User: The target is a DUF2007 domain-containing protein from Bacteroidota: MKDNWVKIYSSVDFYKVEITQAVLKDQEIESVILNKRDSTYLFGEVELYVATDNVLKSKQIISNNDL

The starting antibody Fv, numbered sequentially along each chain, is: VH: EVQLVESGGGLVQPGGSLRLSCAASGFTFRYAIMNWVRQAPGKGLEWVGEIIKVSKTITTHYAESVKGRFTISRDDSKNSLYLQMNSLKTEDTAVYYCARRRHDQNLDYSATSSLDPWGQGTTVTVSS VL: DIVMTQTPLSLSVTPGQPASISCKSSQSLFSSNGNAYLNWVLQKPGQSPQRLIYELSNRSSGVPDRFSGSGSGTDFTLKISRVEAEDVGVYYCMQTLSLVTFGQGTKLEIK

Reply: All structures and outcomes here are computed predictions, with no experiment to confirm them.

User: What does light serine 31 to aspartate do?

Reply: It underperforms the starting design badly in silico. The serine sits against target Glu45 and hydrogen-bonds to it, whereas the variant has no reliable placement on the target. Repulsion between the two acids may contribute in this setting, but there are no new contacts to check that against.

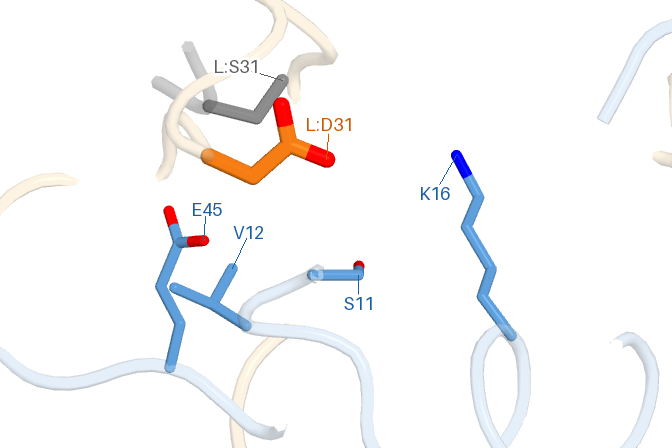
Light serine 31 to aspartate, with the old binder overlaid on the new pose: old side chain gray, new one orange, and target Ser11, Val12, Lys16 and Glu45 blue. Dashes in these pictures mark polar contacts in a single prediction; some don't hold up in repeat predictions, and the text doesn't count them.

User: And heavy tyrosine 31 to isoleucine with light serine 31 to lysine?

Reply: The pair is expected to reduce affinity sharply. Beforehand, heavy Tyr31 rests on target Val23, Asn65 and Leu67, and light Ser31 bonds to target Glu45. Afterwards the binding geometry is uncertain, and neither edit can be blamed alone.

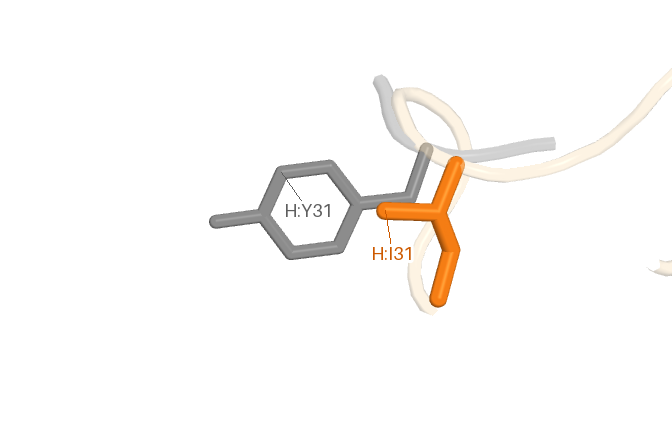
Heavy tyrosine 31 to isoleucine, overlaid in the new pose, with no target residue near enough to draw.

User: What about heavy threonine 59 to leucine with light phenylalanine 30 to tyrosine?

Reply: In silico, this variant underperforms by a wide margin. Heavy Thr59 lies against target Tyr15, while light Phe30 only grazes target Phe43. Both replacements are larger, but without a dependable new complex the contacts cannot explain the loss.

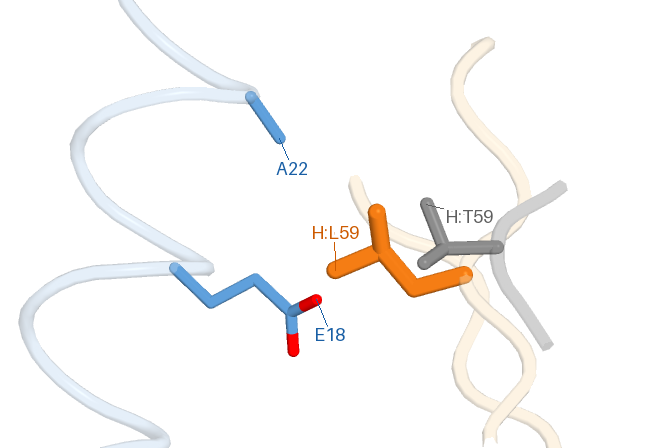
Heavy threonine 59 to leucine, overlaid in the new pose, with target Glu18 and Ala22.

User: How about heavy arginine 102 to lysine with heavy tyrosine 109 to glycine?

Reply: Together they outperform the start in silico and give the new template, the best design so far, on which edits are made. Heavy position 102 has no lasting target contact with either residue. Heavy Tyr109 touches target Lys7, Ile8 and Lys59, hydrogen-bonding to the last; glycine keeps only its main-chain bond with target Ser10.

Heavy Ser110 loses its bond to target Glu45, but light Asn33 now packs there. New hydrogen bonds join the heavy Ala111 backbone to target Ser11, and light Tyr37 to the target Val12 backbone. Removing the ring may let the CDR-H3 loop settle along the target strand, though neither edit is tested alone.

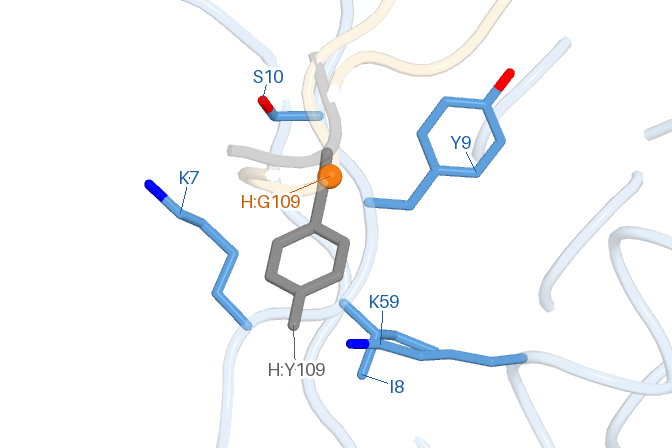
Heavy tyrosine 109 to glycine, with target Lys7, Ile8, Tyr9, Ser10 and Lys59.

User: What does heavy serine 110 to arginine do?

Reply: It is expected to reduce affinity. The serine hardly reaches target Ser10 and Glu45; arginine contacts both and forms a salt bridge with the glutamate. However, light Asn33 loses its hydrogen bond to that glutamate, and heavy Gln105 and Ala111 lose theirs to target Ile8 and Ser11. The bridge seems to displace more than it adds.

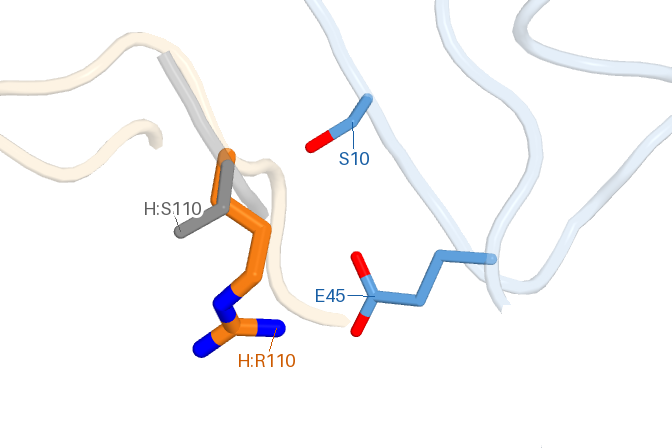
Heavy serine 110 to arginine, with target Ser10 and Glu45.

User: And light serine 31 to asparagine?

Reply: This underperforms the template in silico. Asparagine touches and hydrogen-bonds to target Glu45 as serine does, but light Asn33 stops packing there. The amide may disturb its neighbour's fit.

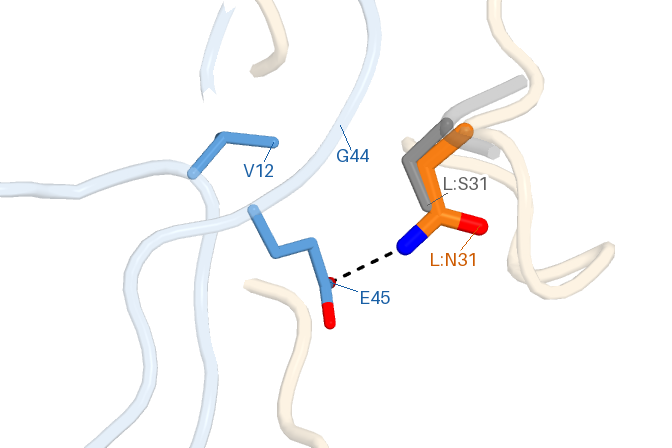
Light serine 31 to asparagine, with target Val12, Gly44 and Glu45.

User: How does heavy valine 54 to leucine fare?

Reply: Reduced affinity is expected. Valine meets target Glu18, and leucine also reaches Ile19 on the same helix. That isoleucine gains contact with heavy Tyr31 but loses heavy Ile33, so the longer side chain may merely rearrange the packing into a poorer fit.

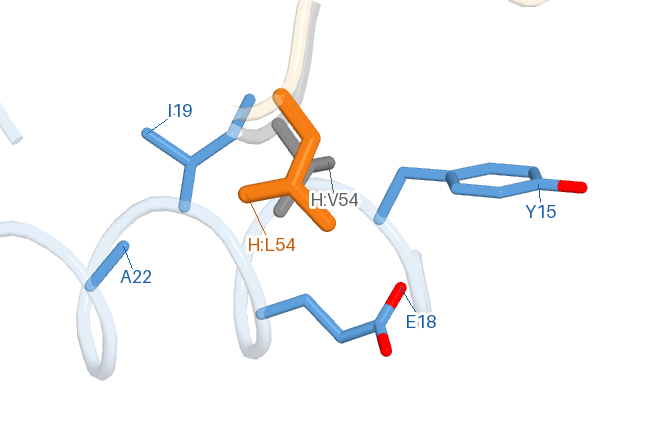
Heavy valine 54 to leucine, with target Tyr15, Glu18, Ile19 and Ala22.

User: What about heavy alanine 111 to histidine with light asparagine 33 to arginine?

Reply: The combination underperforms in silico. Histidine keeps alanine's main-chain bond with target Ser10 and touches target Tyr9, but drops the bond to target Ser11. Arginine swaps asparagine's hydrogen bond with target Glu45 for a salt bridge. Heavy Tyr31 gains target Ile19, while heavy Gln105 loses target Ile8 and Tyr9, and heavy Thr59 loses target Tyr15. Those losses may outweigh the gains, with either edit responsible.

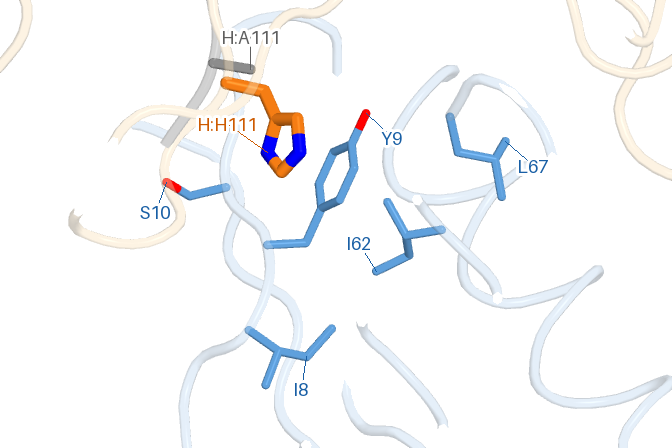
Heavy alanine 111 to histidine, with target Ile8, Tyr9, Ser10, Ile62 and Leu67.

User: And heavy arginine 101 to threonine?

Reply: That is expected to reduce affinity. Arginine forms a salt bridge with target Asp13, while the short, neutral threonine makes no consistent contact. Losing positive charge near that acid is the likely cost.

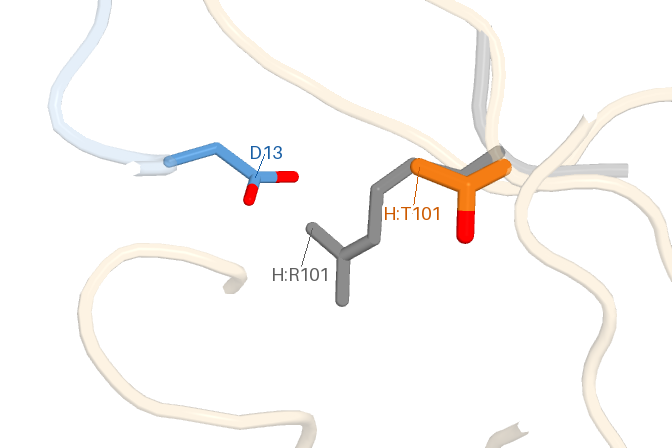
Heavy arginine 101 to threonine, with target Asp13.

User: What comes of heavy histidine 103 to glycine?

Reply: It is expected to enhance affinity, and the variant becomes the template. Histidine lies against target Asp13 and Lys16, hydrogen-bonding to the aspartate; glycine instead bonds backbone to backbone with target Asp66. Heavy Arg100 also gains packing there, and heavy Arg30 and Tyr31 make polar contacts with target Asp26.

In exchange, heavy Arg101 loses its bridge to target Asp13, heavy Tyr31 leaves target Leu67, and heavy Gln105 leaves target Tyr9. Glycine's small size and flexibility probably let the loop meet the target's tail.

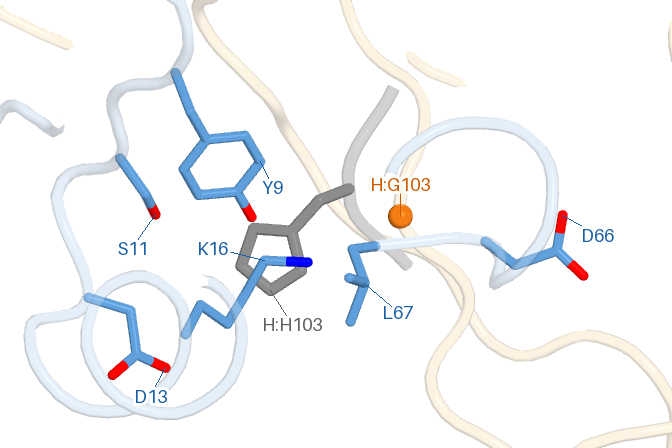
Heavy histidine 103 to glycine, with target Tyr9, Ser11, Asp13, Lys16, Asp66 and Leu67.

User: And heavy glycine 103 to valine?

Reply: Valine underperforms severely in silico. Where glycine bonds to the target Asp66 backbone, this variant yields no trustworthy arrangement. Since histidine also trails glycine, the loop may need a shape or closeness that side chains hinder.

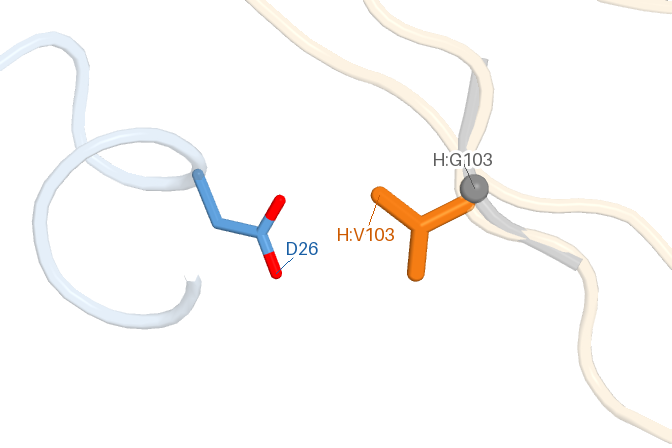
Heavy glycine 103 to valine, overlaid in the new pose, with target Asp26.

User: How does heavy glutamine 105 to tyrosine fare?

Reply: This variant outperforms the template in silico and replaces it. Tyrosine retains glutamine's hydrogen bond to the target Ile8 backbone and adds packing against target Ile8, Tyr9, Lys59 and Ile62. The ring plausibly covers nonpolar surface between strand and helix without sacrificing the polar link. Light Ser31 and Leu97 gain packing on target Glu45 and Val12 respectively, although the heavy chain's bonds to target Asp26 disappear.

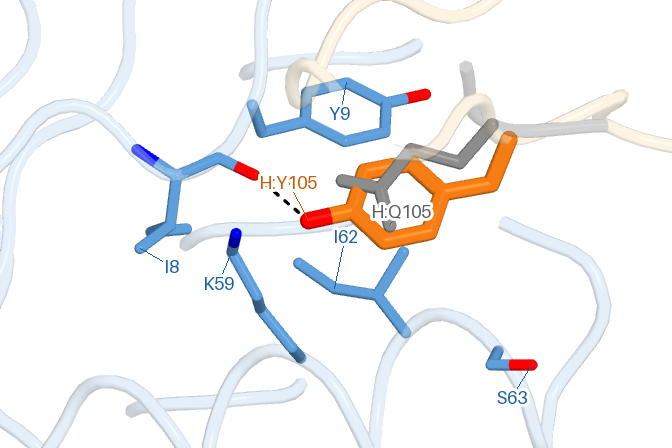
Heavy glutamine 105 to tyrosine, with target Ile8, Tyr9, Lys59, Ile62 and Ser63.

User: What about heavy lysine 102 to histidine?

Reply: A large reduction in affinity is expected. In this template the lysine lies against target Asp66 and forms a salt bridge with it; with histidine, the complex cannot be placed with confidence. Shorter and mostly uncharged, histidine probably cannot sustain that pairing.

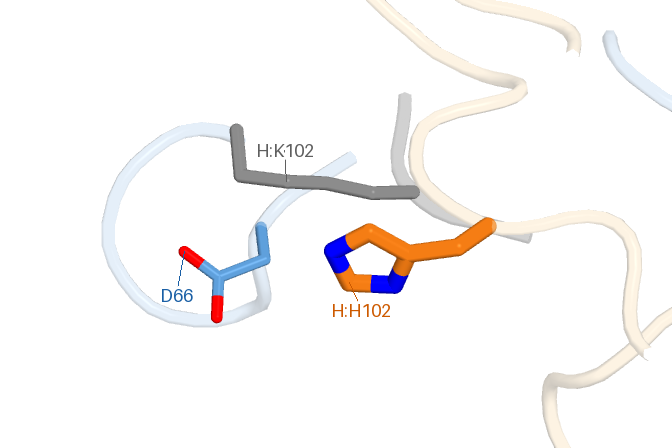
Heavy lysine 102 to histidine, with target Asp66.

User: And heavy lysine 53 to serine?

Reply: Predicted affinity is about unchanged, so the template stays. Both residues merely brush target Ile19, which may explain the tolerance. Heavy Arg101 regains its bridge to target Asp13, while heavy Thr28 loses a bond to target Asn65 and light Ser32 leaves target Phe43.

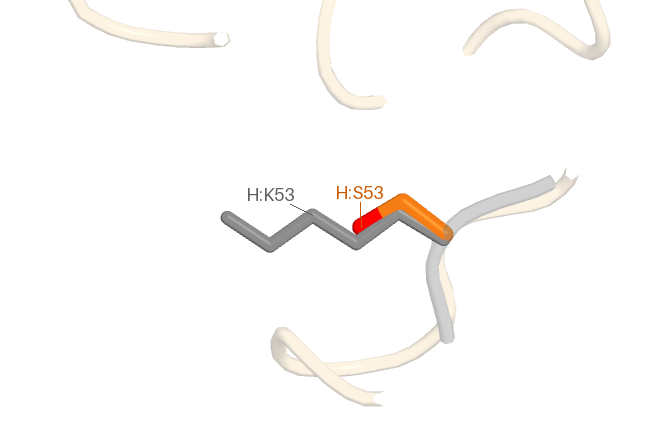
Heavy lysine 53 to serine, with no target residue near enough to draw.

User: What do heavy tyrosine 31 to glutamate and heavy valine 54 to asparagine do together?

Reply: They underperform greatly in silico. The tyrosine covers target Val23 and Asn65, and the valine meets target Glu18, but the variant has no well-defined binding mode. More polar residues may suit this helical surface poorly, though the two effects cannot be separated.

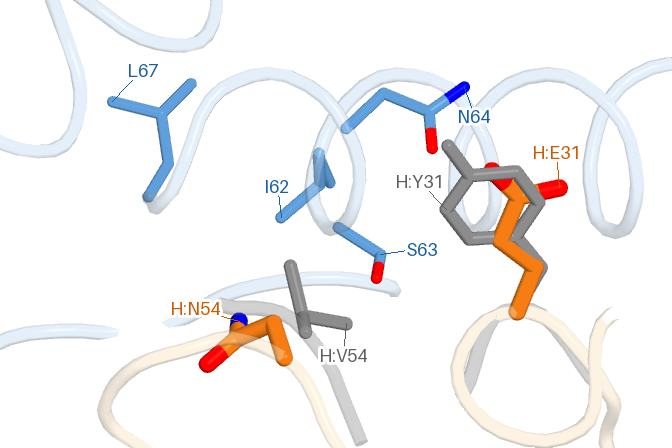
Heavy tyrosine 31 to glutamate and valine 54 to asparagine, overlaid in the new pose, with target Ile62, Ser63, Asn64 and Leu67.

User: How about heavy arginine 101 to aspartate?

Reply: It is expected to reduce affinity substantially. Arginine now only skims target Asp13 and Lys16, and aspartate gains a salt bridge with that lysine. Yet heavy Arg100 and Lys102 lose packing on target Asp66, and heavy Thr28 loses its bond to target Asn65. Together with the threonine result, this suggests that positive charge helps position the loop among the target's acids.

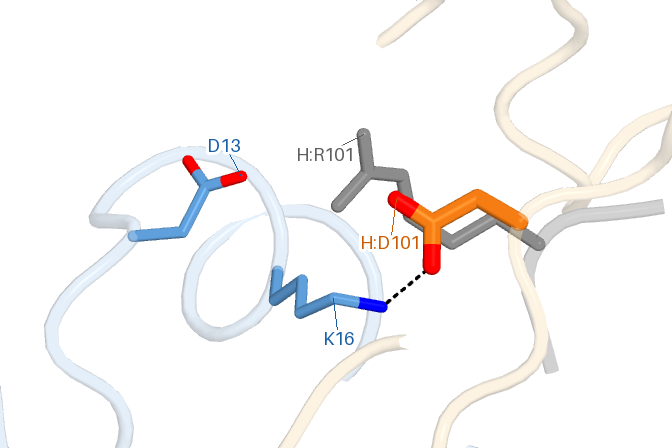
Heavy arginine 101 to aspartate, with target Asp13 and Lys16.

User: What does light serine 31 to aspartate do on this template?

Reply: It performs about level in silico and is not kept. Aspartate still touches target Glu45, but replaces serine's hydrogen bond with a close like charge. Light Ser32 takes up bonding to that glutamate while leaving target Phe43 and Gly44, and light Asn33 stops packing on it. Heavy Arg101 regains target Asp13. Such compensation may explain why an edit so costly in the starting design is tolerated here.

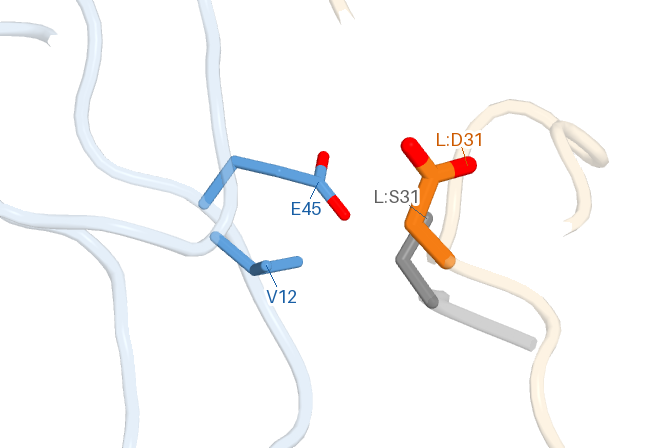
Light serine 31 to aspartate, with target Val12 and Glu45.

User: And light asparagine 33 to lysine?

Reply: Little change in affinity is expected, and the template stands. Lysine keeps asparagine's packing on target Glu45 but not its hydrogen bond, bridging instead to target Glu47 while approaching the positive target Lys7. Heavy Thr28 and light Ser32 lose their bonds to target Asn65 and Gly44. Gains and losses appear to cancel.

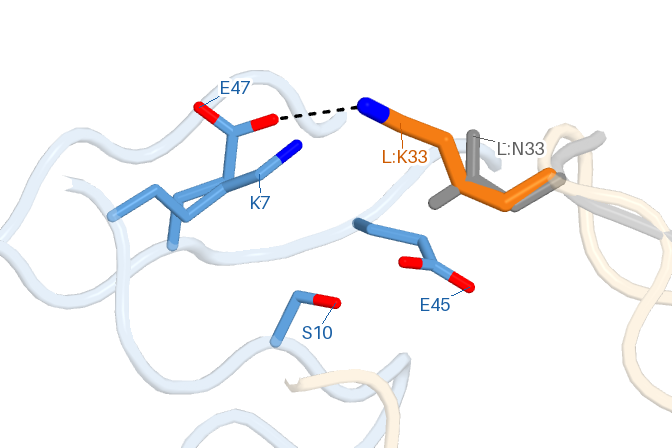
Light asparagine 33 to lysine, with target Lys7, Ser10, Glu45 and Glu47.

User: Which design is best overall?

Reply: The one carrying heavy arginine 102 to lysine, histidine 103 to glycine, glutamine 105 to tyrosine and tyrosine 109 to glycine, all in CDR-H3. It far outperforms the start in silico, with a confidently predicted interface.

Its sequence is: VH: EVQLVESGGGLVQPGGSLRLSCAASGFTFRYAIMNWVRQAPGKGLEWVGEIIKVSKTITTHYAESVKGRFTISRDDSKNSLYLQMNSLKTEDTAVYYCARRKGDYNLDGSATSSLDPWGQGTTVTVSS VL: DIVMTQTPLSLSVTPGQPASISCKSSQSLFSSNGNAYLNWVLQKPGQSPQRLIYELSNRSSGVPDRFSGSGSGTDFTLKISRVEAEDVGVYYCMQTLSLVTFGQGTKLEIK

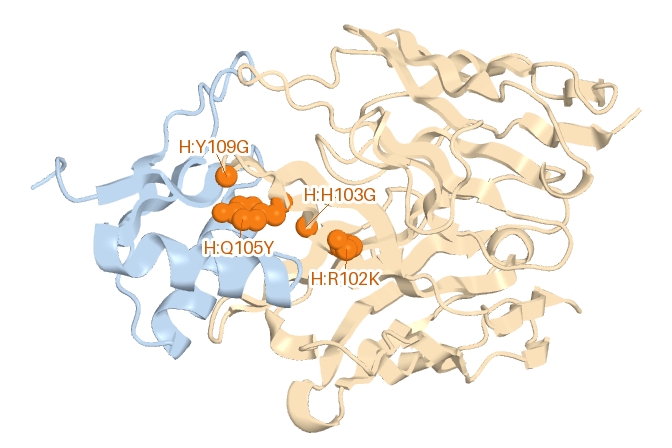
The final complex, with the target pale blue, the binder pale orange and side chains that differ from the start as orange spheres.

User: What does this target want from a binder?

Reply: The predictions favor a CDR-H3 that bonds through its backbone: heavy Gly103 to target Asp66, and heavy Gly109 and Ala111 to target Ser10. They also favor positive side chains at heavy 100 to 102, with Arg100 and Lys102 bridging to target Asp66, and a hydrogen-bonding aromatic at heavy 105 against target Ile8, Tyr9, Lys59 and Ile62.

Around that loop, heavy Tyr31 covers target Val23 and Asn65, while heavy Ile33, Ile52, Val54, Thr59 and His61 pack along the target helix from Tyr15 to Ile19. Small polar residues at light 31 to 33 engage target Phe43 to Glu45, and light Tyr37 and Leu97 cover target Val12.

The predictions disfavor bulk at heavy 103, loss of positive charge at heavy 101 or 102, leucine at heavy 54, arginine at heavy 110 and asparagine at light 31. They give no advantage here to introducing a charged side chain whose salt bridge comes at the expense of existing contacts.